Designing a small protein binder for pyridoxamine 5'-phosphate oxidase

The binder covers a mostly helical patch on pyridoxamine 5'-phosphate oxidase from Betaproteobacteria. This surface combines a short serine and glycine loop with leucine, tryptophan, alanine and serine side chains and several arginines. Arginine offers both a positive charge and a long hydrocarbon stem against which other residues can pack.

Target sequence: MSALLAPAGTPVGAPLSATLHEQLWRELAVAADRRGHPWRTPSLATVSPDGLPDARTVVLREVDPDQERLIFFTDARSPKVGQLKTQPRAVLVMWSAELGWQLRIQIDCQVEVSGLAVSSRWARLRSTPAAQDYLAPLPPGSPADAPPSGLAAREHFAVVQAQVLEMDWLELAATGHRRARLSAGQPPVWLQP

Starting sequence of the 63-residue minibinder: MRKYRIALTNEDKAYLFNDNGEILSEGSVDKAFELIDLVKDLYEIEVPDFIEGDYFFIDLKEK

Predicted complex (target, then binder):
Amino acid sequence: MSALLAPAGTPVGAPLSATLHEQLWRELAVAADRRGHPWRTPSLATVSPDGLPDARTVVLREVDPDQERLIFFTDARSPKVGQLKTQPRAVLVMWSAELGWQLRIQIDCQVEVSGLAVSSRWARLRSTPAAQDYLAPLPPGSPADAPPSGLAAREHFAVVQAQVLEMDWLELAATGHRRARLSAGQPPVWLQP
Amino acid sequence: MRKYRIALTNEDKAYLFNDNGEILSEGSVDKAFELIDLVKDLYEIEVPDFIEGDYFFIDLKEK
């Protein structure tokens, strides 16, 4: 209720801190840059071709607050890629115990397997020592002695561009819980926790 | 000290330029990465974090 209850002429301590929208996007950007951040490894929920739910952990690689877009990397052969091509609407779920925050994010995904969006990221990924673990894995179930696929690994590298449509934010705190829904270009809608 | 530039495009095409801006060769994006692997012991590979217009430039500098 705090943002809705702070009209002109309200309590001591104005001006206020960054808006909830600004705070959430700032925290998402921090998560993409910090390996230990709990939001760096959200759960991604998708719909299978049979209309059933499916989910797995993904790694948040890039955040564009101006475009409200998130970037993940994945193997083009994984089931999530086919699922997103058939049903591009998905949900991310993330939790930070440190902040007491849960985010549920409605996204619209585009999976790219070619073009500059893919090749530029592949070039940067393969040129750093930290990226070698990402290049080495063969699909689950591959023979343990199979050679790593150097140049062939690019054909399996996919970029998921996730357009954020809506965020549901829940704060759990000893002083009381808060909840809001955020949609692009609109003020937050405060909800019952 | 020799310098070259690779330009990647959206259409699975890449160009190799000399340091005068002349095109020396063209091929697929995969061929560009094969070239990089072939010469990485002799050239420092400089990969930026941005795309310039319709191109992604990778610079090769002789070690």

Every structure and outcome here reflects a computed picture of the interface, not a laboratory measurement. All mutations are in the binder, and residues numbered above 63 belong to the target. Each mutant is compared with the reference, the best design so far, which at first is the starting design.

1. The mutation p.Phe33Tyr is predicted to destabilize the complex greatly. Phe33, on the binder's first helix, lies against target Trp122, Ala123, Arg126 and Arg154. Tyrosine adds only a hydroxyl group, yet the mutant cannot be placed reliably on the target. The site may lack either room or a hydrogen-bonding partner for that group.

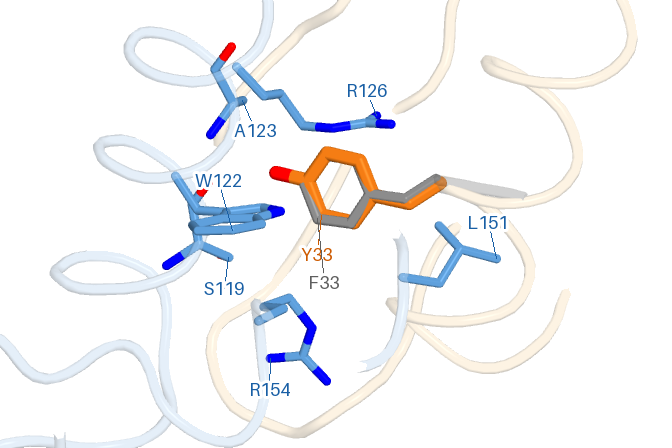
The p.Phe33Tyr mutation is overlaid on the reference pose, with the old side chain gray, the new one orange, and target residues including Trp122, Ala123, Arg126 and Arg154 blue. In every panel, a dashed line is a polar contact in that particular model; only those that persist from model to model count as bonds in the text.

2. With p.Asn10Asp, p.Asp37Glu and p.Asp49Glu, the design is expected to be a much weaker binder. In the reference, Asn10 hydrogen-bonds to the backbone of target Leu116, Asp37 forms a salt bridge with Arg126, and Asp49 grazes Arg124. No dependable arrangement emerges for the mutant. Aspartate lacks the hydrogen-bond donor of asparagine, and a longer acid at position 37 may misalign the salt bridge, but these effects cannot be separated.

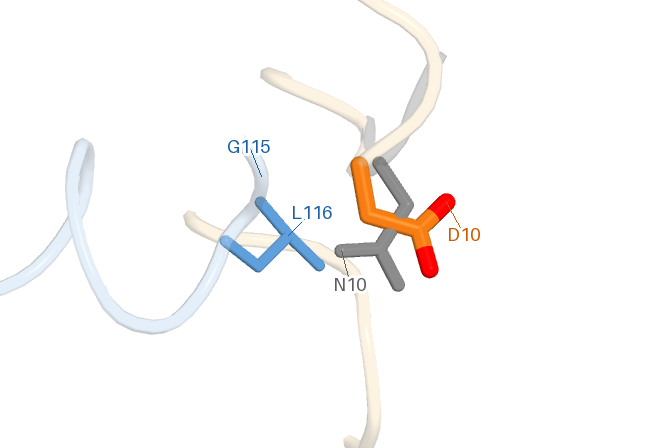
The p.Asn10Asp mutation is overlaid on the reference pose beside target Gly115 and Leu116.

3. Combining p.Asn10Gln, p.Asp30Glu and p.Lys31Ser leaves predicted stability about the same, so the reference stands. Gln10 retains an amide and the hydrogen bond to target Leu116. Glu30 exchanges a salt bridge with Arg154 for a hydrogen bond to its backbone and contact with Trp122, while position 31 stays off the interface. Binder Leu8 and Asp12 gain contacts as Phe33 and Val47 lose some, and the changes may cancel.

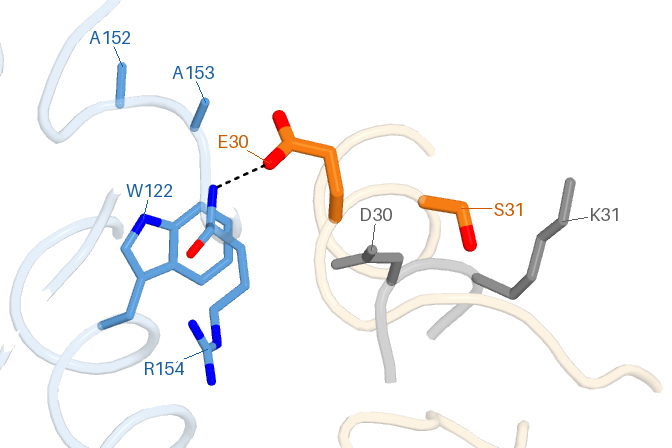
The mutations p.Asp30Glu and p.Lys31Ser appear with target Trp122, Ala152, Ala153 and Arg154.

4. The p.Ile36Leu mutant is expected to bind about as well as the reference and is not adopted. Either hydrophobic isomer only brushes target Arg126 from this helical position. Binder Phe33 adds contact with Ser119 and a hydrogen bond from its backbone to Arg126, without evident benefit.

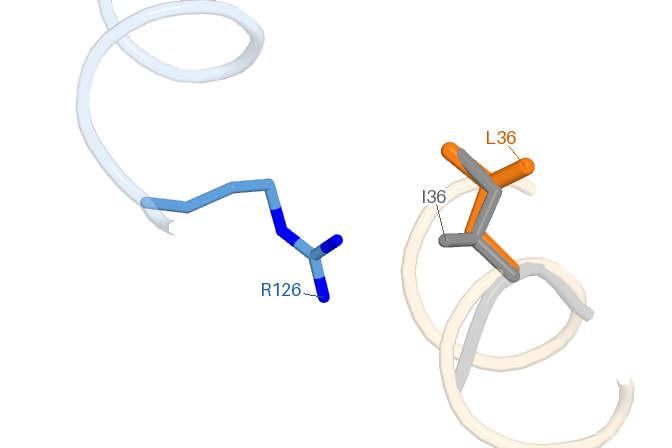
The p.Ile36Leu mutation is shown beside target Arg126.

5. Together, p.Asn10Lys, p.Asp37Ala and p.Asp54Thr are predicted to destabilize the complex severely. The mutant has no well-defined position on the target. Lysine replaces the amide that bonds to target Leu116, and alanine removes the charge that pairs with Arg126. Either loss seems a likelier cause than the change at Asp54, which scarcely reaches Leu116.

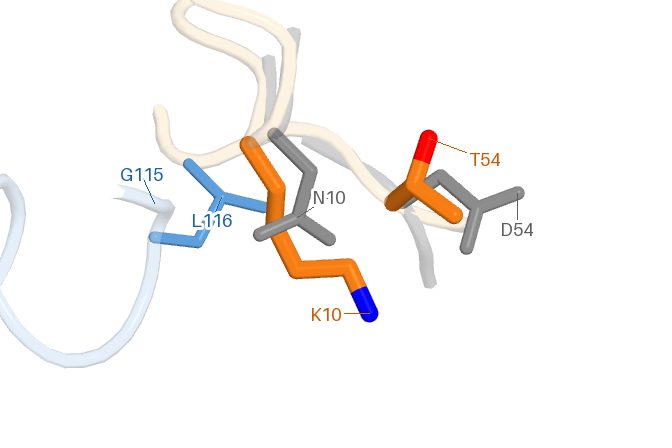
The mutations p.Asn10Lys and p.Asp54Thr are overlaid on the reference pose near target Gly115 and Leu116.

6. Introducing p.Ile36His is expected to give a weaker binder. Histidine turns a marginal contact with target Arg126 into a hydrogen bond, and binder Leu8 and Asp12 also gain contacts. These gains do not explain the outcome. Since isoleucine and leucine are both tolerated, the binder's own helix packing may prefer an aliphatic residue here.

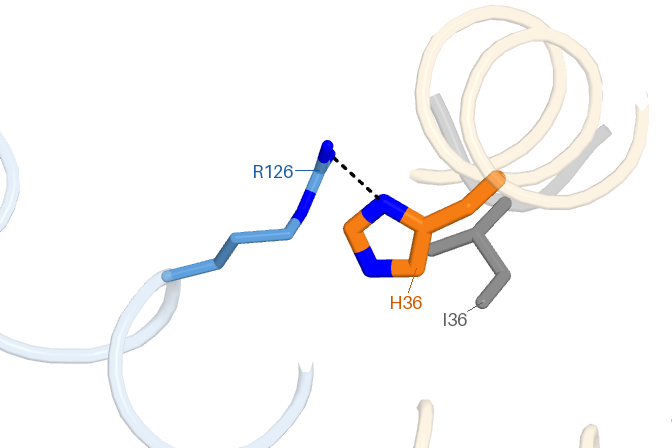
The p.Ile36His mutation is shown beside target Arg126.

7. The mutation p.Glu34Met makes little difference to predicted stability and is not kept. Although position 34 follows Phe33 in the helix, neither glutamate nor methionine touches the target consistently, which probably explains the tolerance.

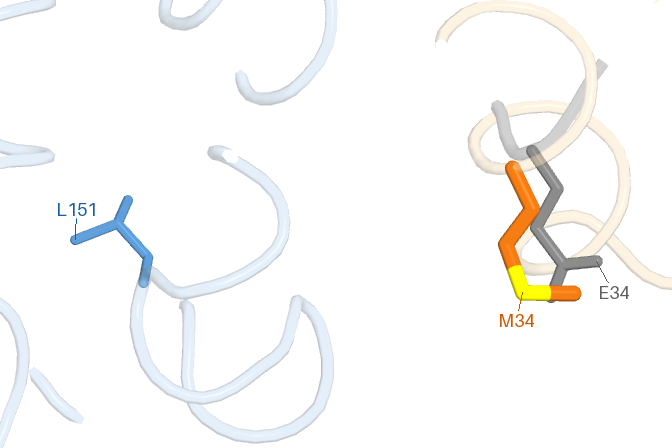
The p.Glu34Met mutation appears with target Leu151.

8. The pair p.Asn10Gln and p.Lys13Ile is predicted to stabilize the complex, and this mutant becomes the reference. Gln10 preserves the hydrogen bond and packing with target Leu116 and also reaches Gly115. Binder Leu8 meets Ser119, and Asp12 meets Ser114 and bonds to the Gly115 backbone, although Asp30 loses its salt bridge with Arg154. Position 13 has no lasting target contact, but isoleucine may favor the strand it occupies. Gln10 also occurs in the neutral mutant 3, so it cannot be credited alone.

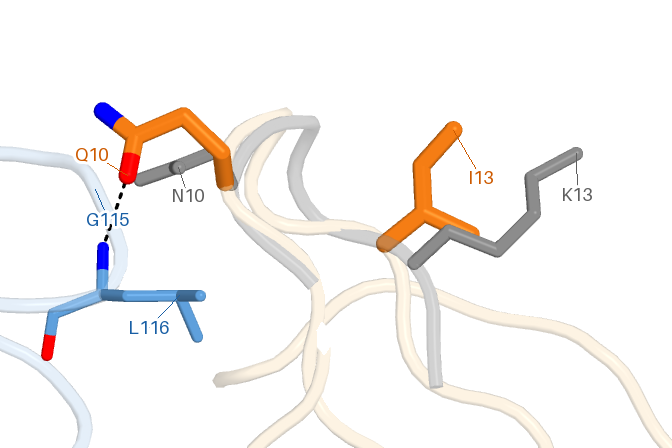
The mutations p.Asn10Gln and p.Lys13Ile appear with target Gly115 and Leu116.

9. Adding p.Tyr55Lys is expected to make a stronger binder, and the mutation is carried forward. Both side chains merely skim target Leu116 from a binder loop, so direct contacts do not account for the gain. Lysine may simply suit a position near solvent better.

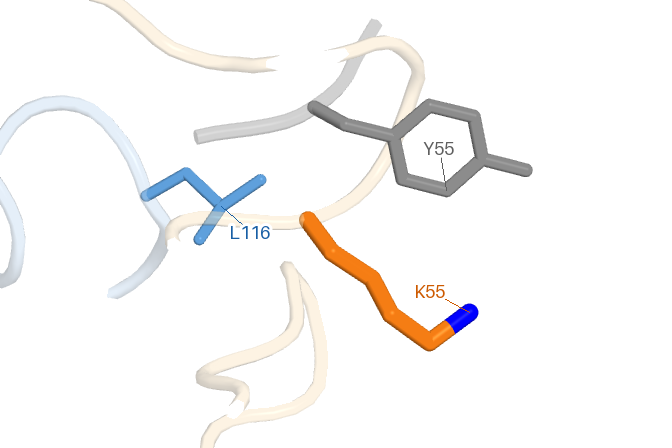
The p.Tyr55Lys mutation is shown beside target Leu116.

10. For p.Pro48Val with p.Ile51Val, the prediction is a greatly destabilized complex. In the reference loop, Ile51 rests on target Leu116 and Ser120, and Pro48 lightly touches Arg124. Neither valine maintains a contact. The shorter side chain at 51 may leave a gap, and losing proline may loosen the loop. New salt bridges, from binder Asp30 to Arg154 and Asp49 to Arg124, fail to compensate.

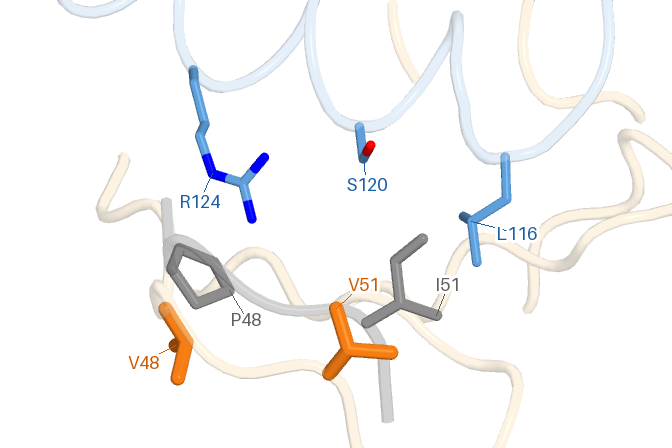
The mutations p.Ile51Val and p.Pro48Val appear with target Leu116, Ser120 and Arg124.

11. The mutant carrying p.Asp12Gln and p.Ile51Gln is expected to be a far weaker binder. Asp12 in the reference touches target Ser114, bonds to the Gly115 backbone and pairs with Arg154, while Ile51 covers Leu116 and Ser120. The mutant yields no trustworthy pose. Removing a charge at 12 and placing a polar group against leucine at 51 could both contribute.

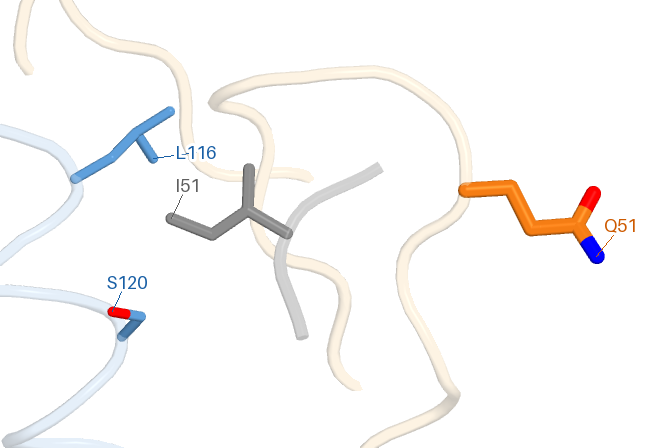
The p.Ile51Gln mutation is overlaid on the reference pose beside target Leu116 and Ser120.

12. On its own, p.Asp30Glu is predicted to be roughly neutral, leaving the reference in place. The longer glutamate lies against target Arg154 but, like aspartate, sits near the negatively charged Glu155. Binder Leu8 also loses contact with Ser119. Lengthening the acid apparently trades one contact for another without relieving the likely repulsion.

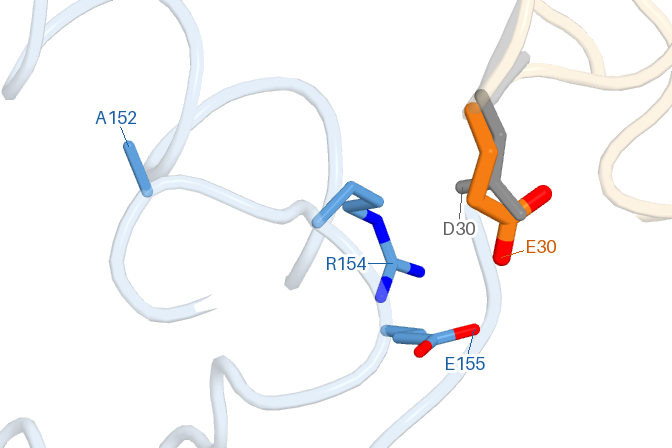
The p.Asp30Glu mutation appears with target Ala152, Arg154 and Glu155.

13. The combination of p.Ile36Leu, p.Tyr43Phe and p.Asp49Lys is predicted to stabilize the complex and gives a new reference. Lys49 packs against target Arg124, which aspartate hardly touches. Both residues are positive, so the contact presumably involves their hydrocarbon stems. Leu36 remains marginal to Arg126, and strand position 43 stays off the interface. Binder Asp30 takes over the Arg154 salt bridge from Asp12 and is no longer close to Glu155. Leu36 is neutral in mutant 4, which points toward the other mutations without isolating either.

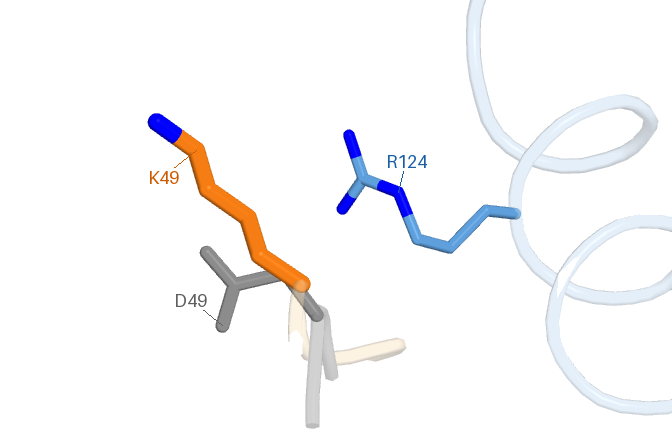
The p.Asp49Lys mutation is shown beside target Arg124.

14. Pairing p.Phe33Ile with p.Val47Phe is expected to produce a much weaker binder. Ile33 still meets target Trp122, Ala123 and Arg126 but no longer reaches Ser119 or Arg154. In the loop, Phe47 keeps valine's contacts with Ala123 and Arg124 and adds Ser127. Binder Leu8, Gln10 and Asp12 each lose a contact, suggesting that less bulk in one place and more in another shift the binder on its target.

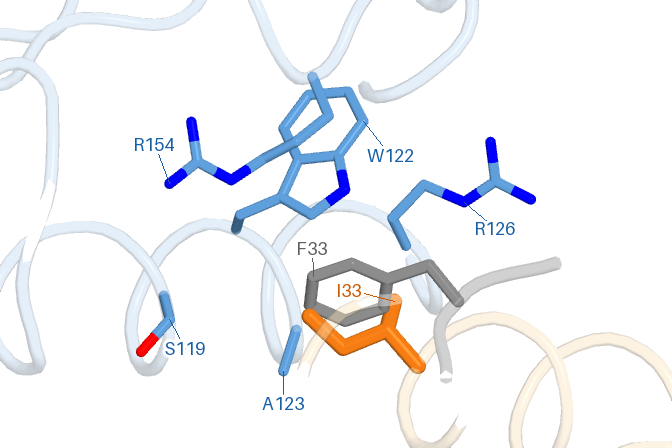
The p.Phe33Ile mutation appears with target Ser119, Trp122, Ala123, Arg126 and Arg154.

15. The mutations p.Ile13Lys, p.Leu36Ile and p.Phe50Val are together predicted to destabilize the complex. The first two restore starting residues. Positions 13 and 50 have no persistent target contact before or after, and position 36 loses its faint touch on Arg126. Elsewhere Asp12 gains contacts, but Leu8 leaves target Ser119, Gln10 stops packing against Leu116, and Asp30 loses its salt bridge. The effect is probably indirect, perhaps through the binder's internal packing.

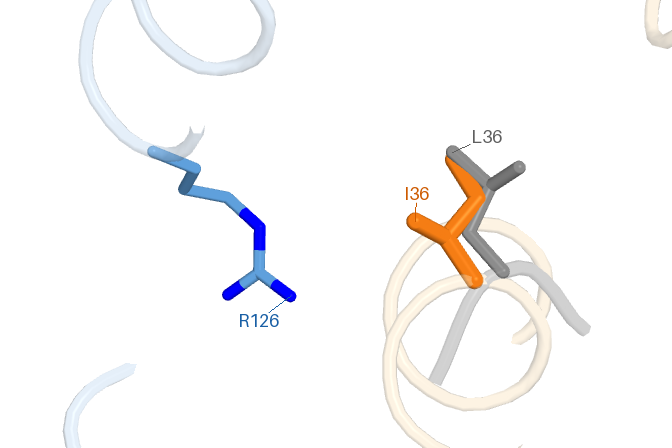
The p.Leu36Ile mutation is shown beside target Arg126.

The best design overall is mutant 13, which carries p.Asn10Gln, p.Lys13Ile, p.Ile36Leu, p.Tyr43Phe, p.Asp49Lys and p.Tyr55Lys. Its interface is modelled with confidence, and it is expected to be a much stronger binder than the starting design.

Final sequence: MRKYRIALTQEDIAYLFNDNGEILSEGSVDKAFELLDLVKDLFEIEVPKFIEGDKFFIDLKEK

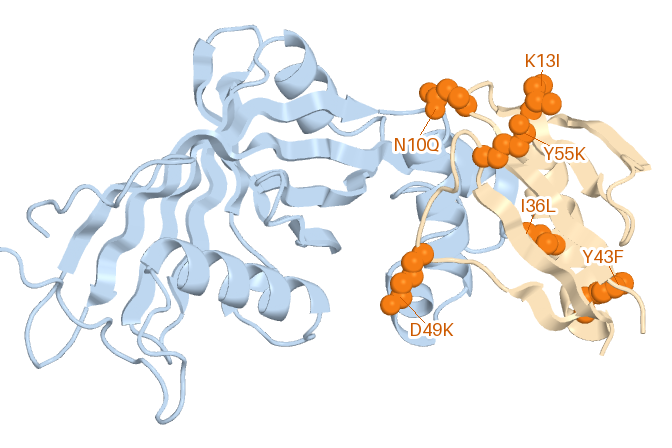
The whole final complex is shown with the target pale blue, the binder pale orange, and side chains that differ from the start as orange spheres.

Against this target, the predictions favor a nonpolar center. Binder Phe33 spans target Ser119, Trp122, Ala123, Arg126 and Arg154, while Val47, Ile51 and Phe56 cover the helical face formed by Leu116, Ser120, Ala123 and Arg124. Leu8 adds packing on Ser119, and Arg124 is further held by the Pro48 backbone and the long Lys49 side chain.

Around this center they favor an amide at binder position 10 for the Leu116 backbone, aspartate at 12 for the Gly115 backbone, and acids at 30 and 37 for Arg154 and Arg126. Ile13, Phe43 and Lys55 accompany predicted gains despite little or no target contact, though only Lys55 is tested alone.

The clearest substitutions to avoid are tyrosine at 33 and histidine in place of an aliphatic residue at 36. Evidence from combined mutations also argues against a charge at 10, removing the acid at 12 or 37, a smaller or polar residue at 51, and shrinking position 33 while enlarging 47.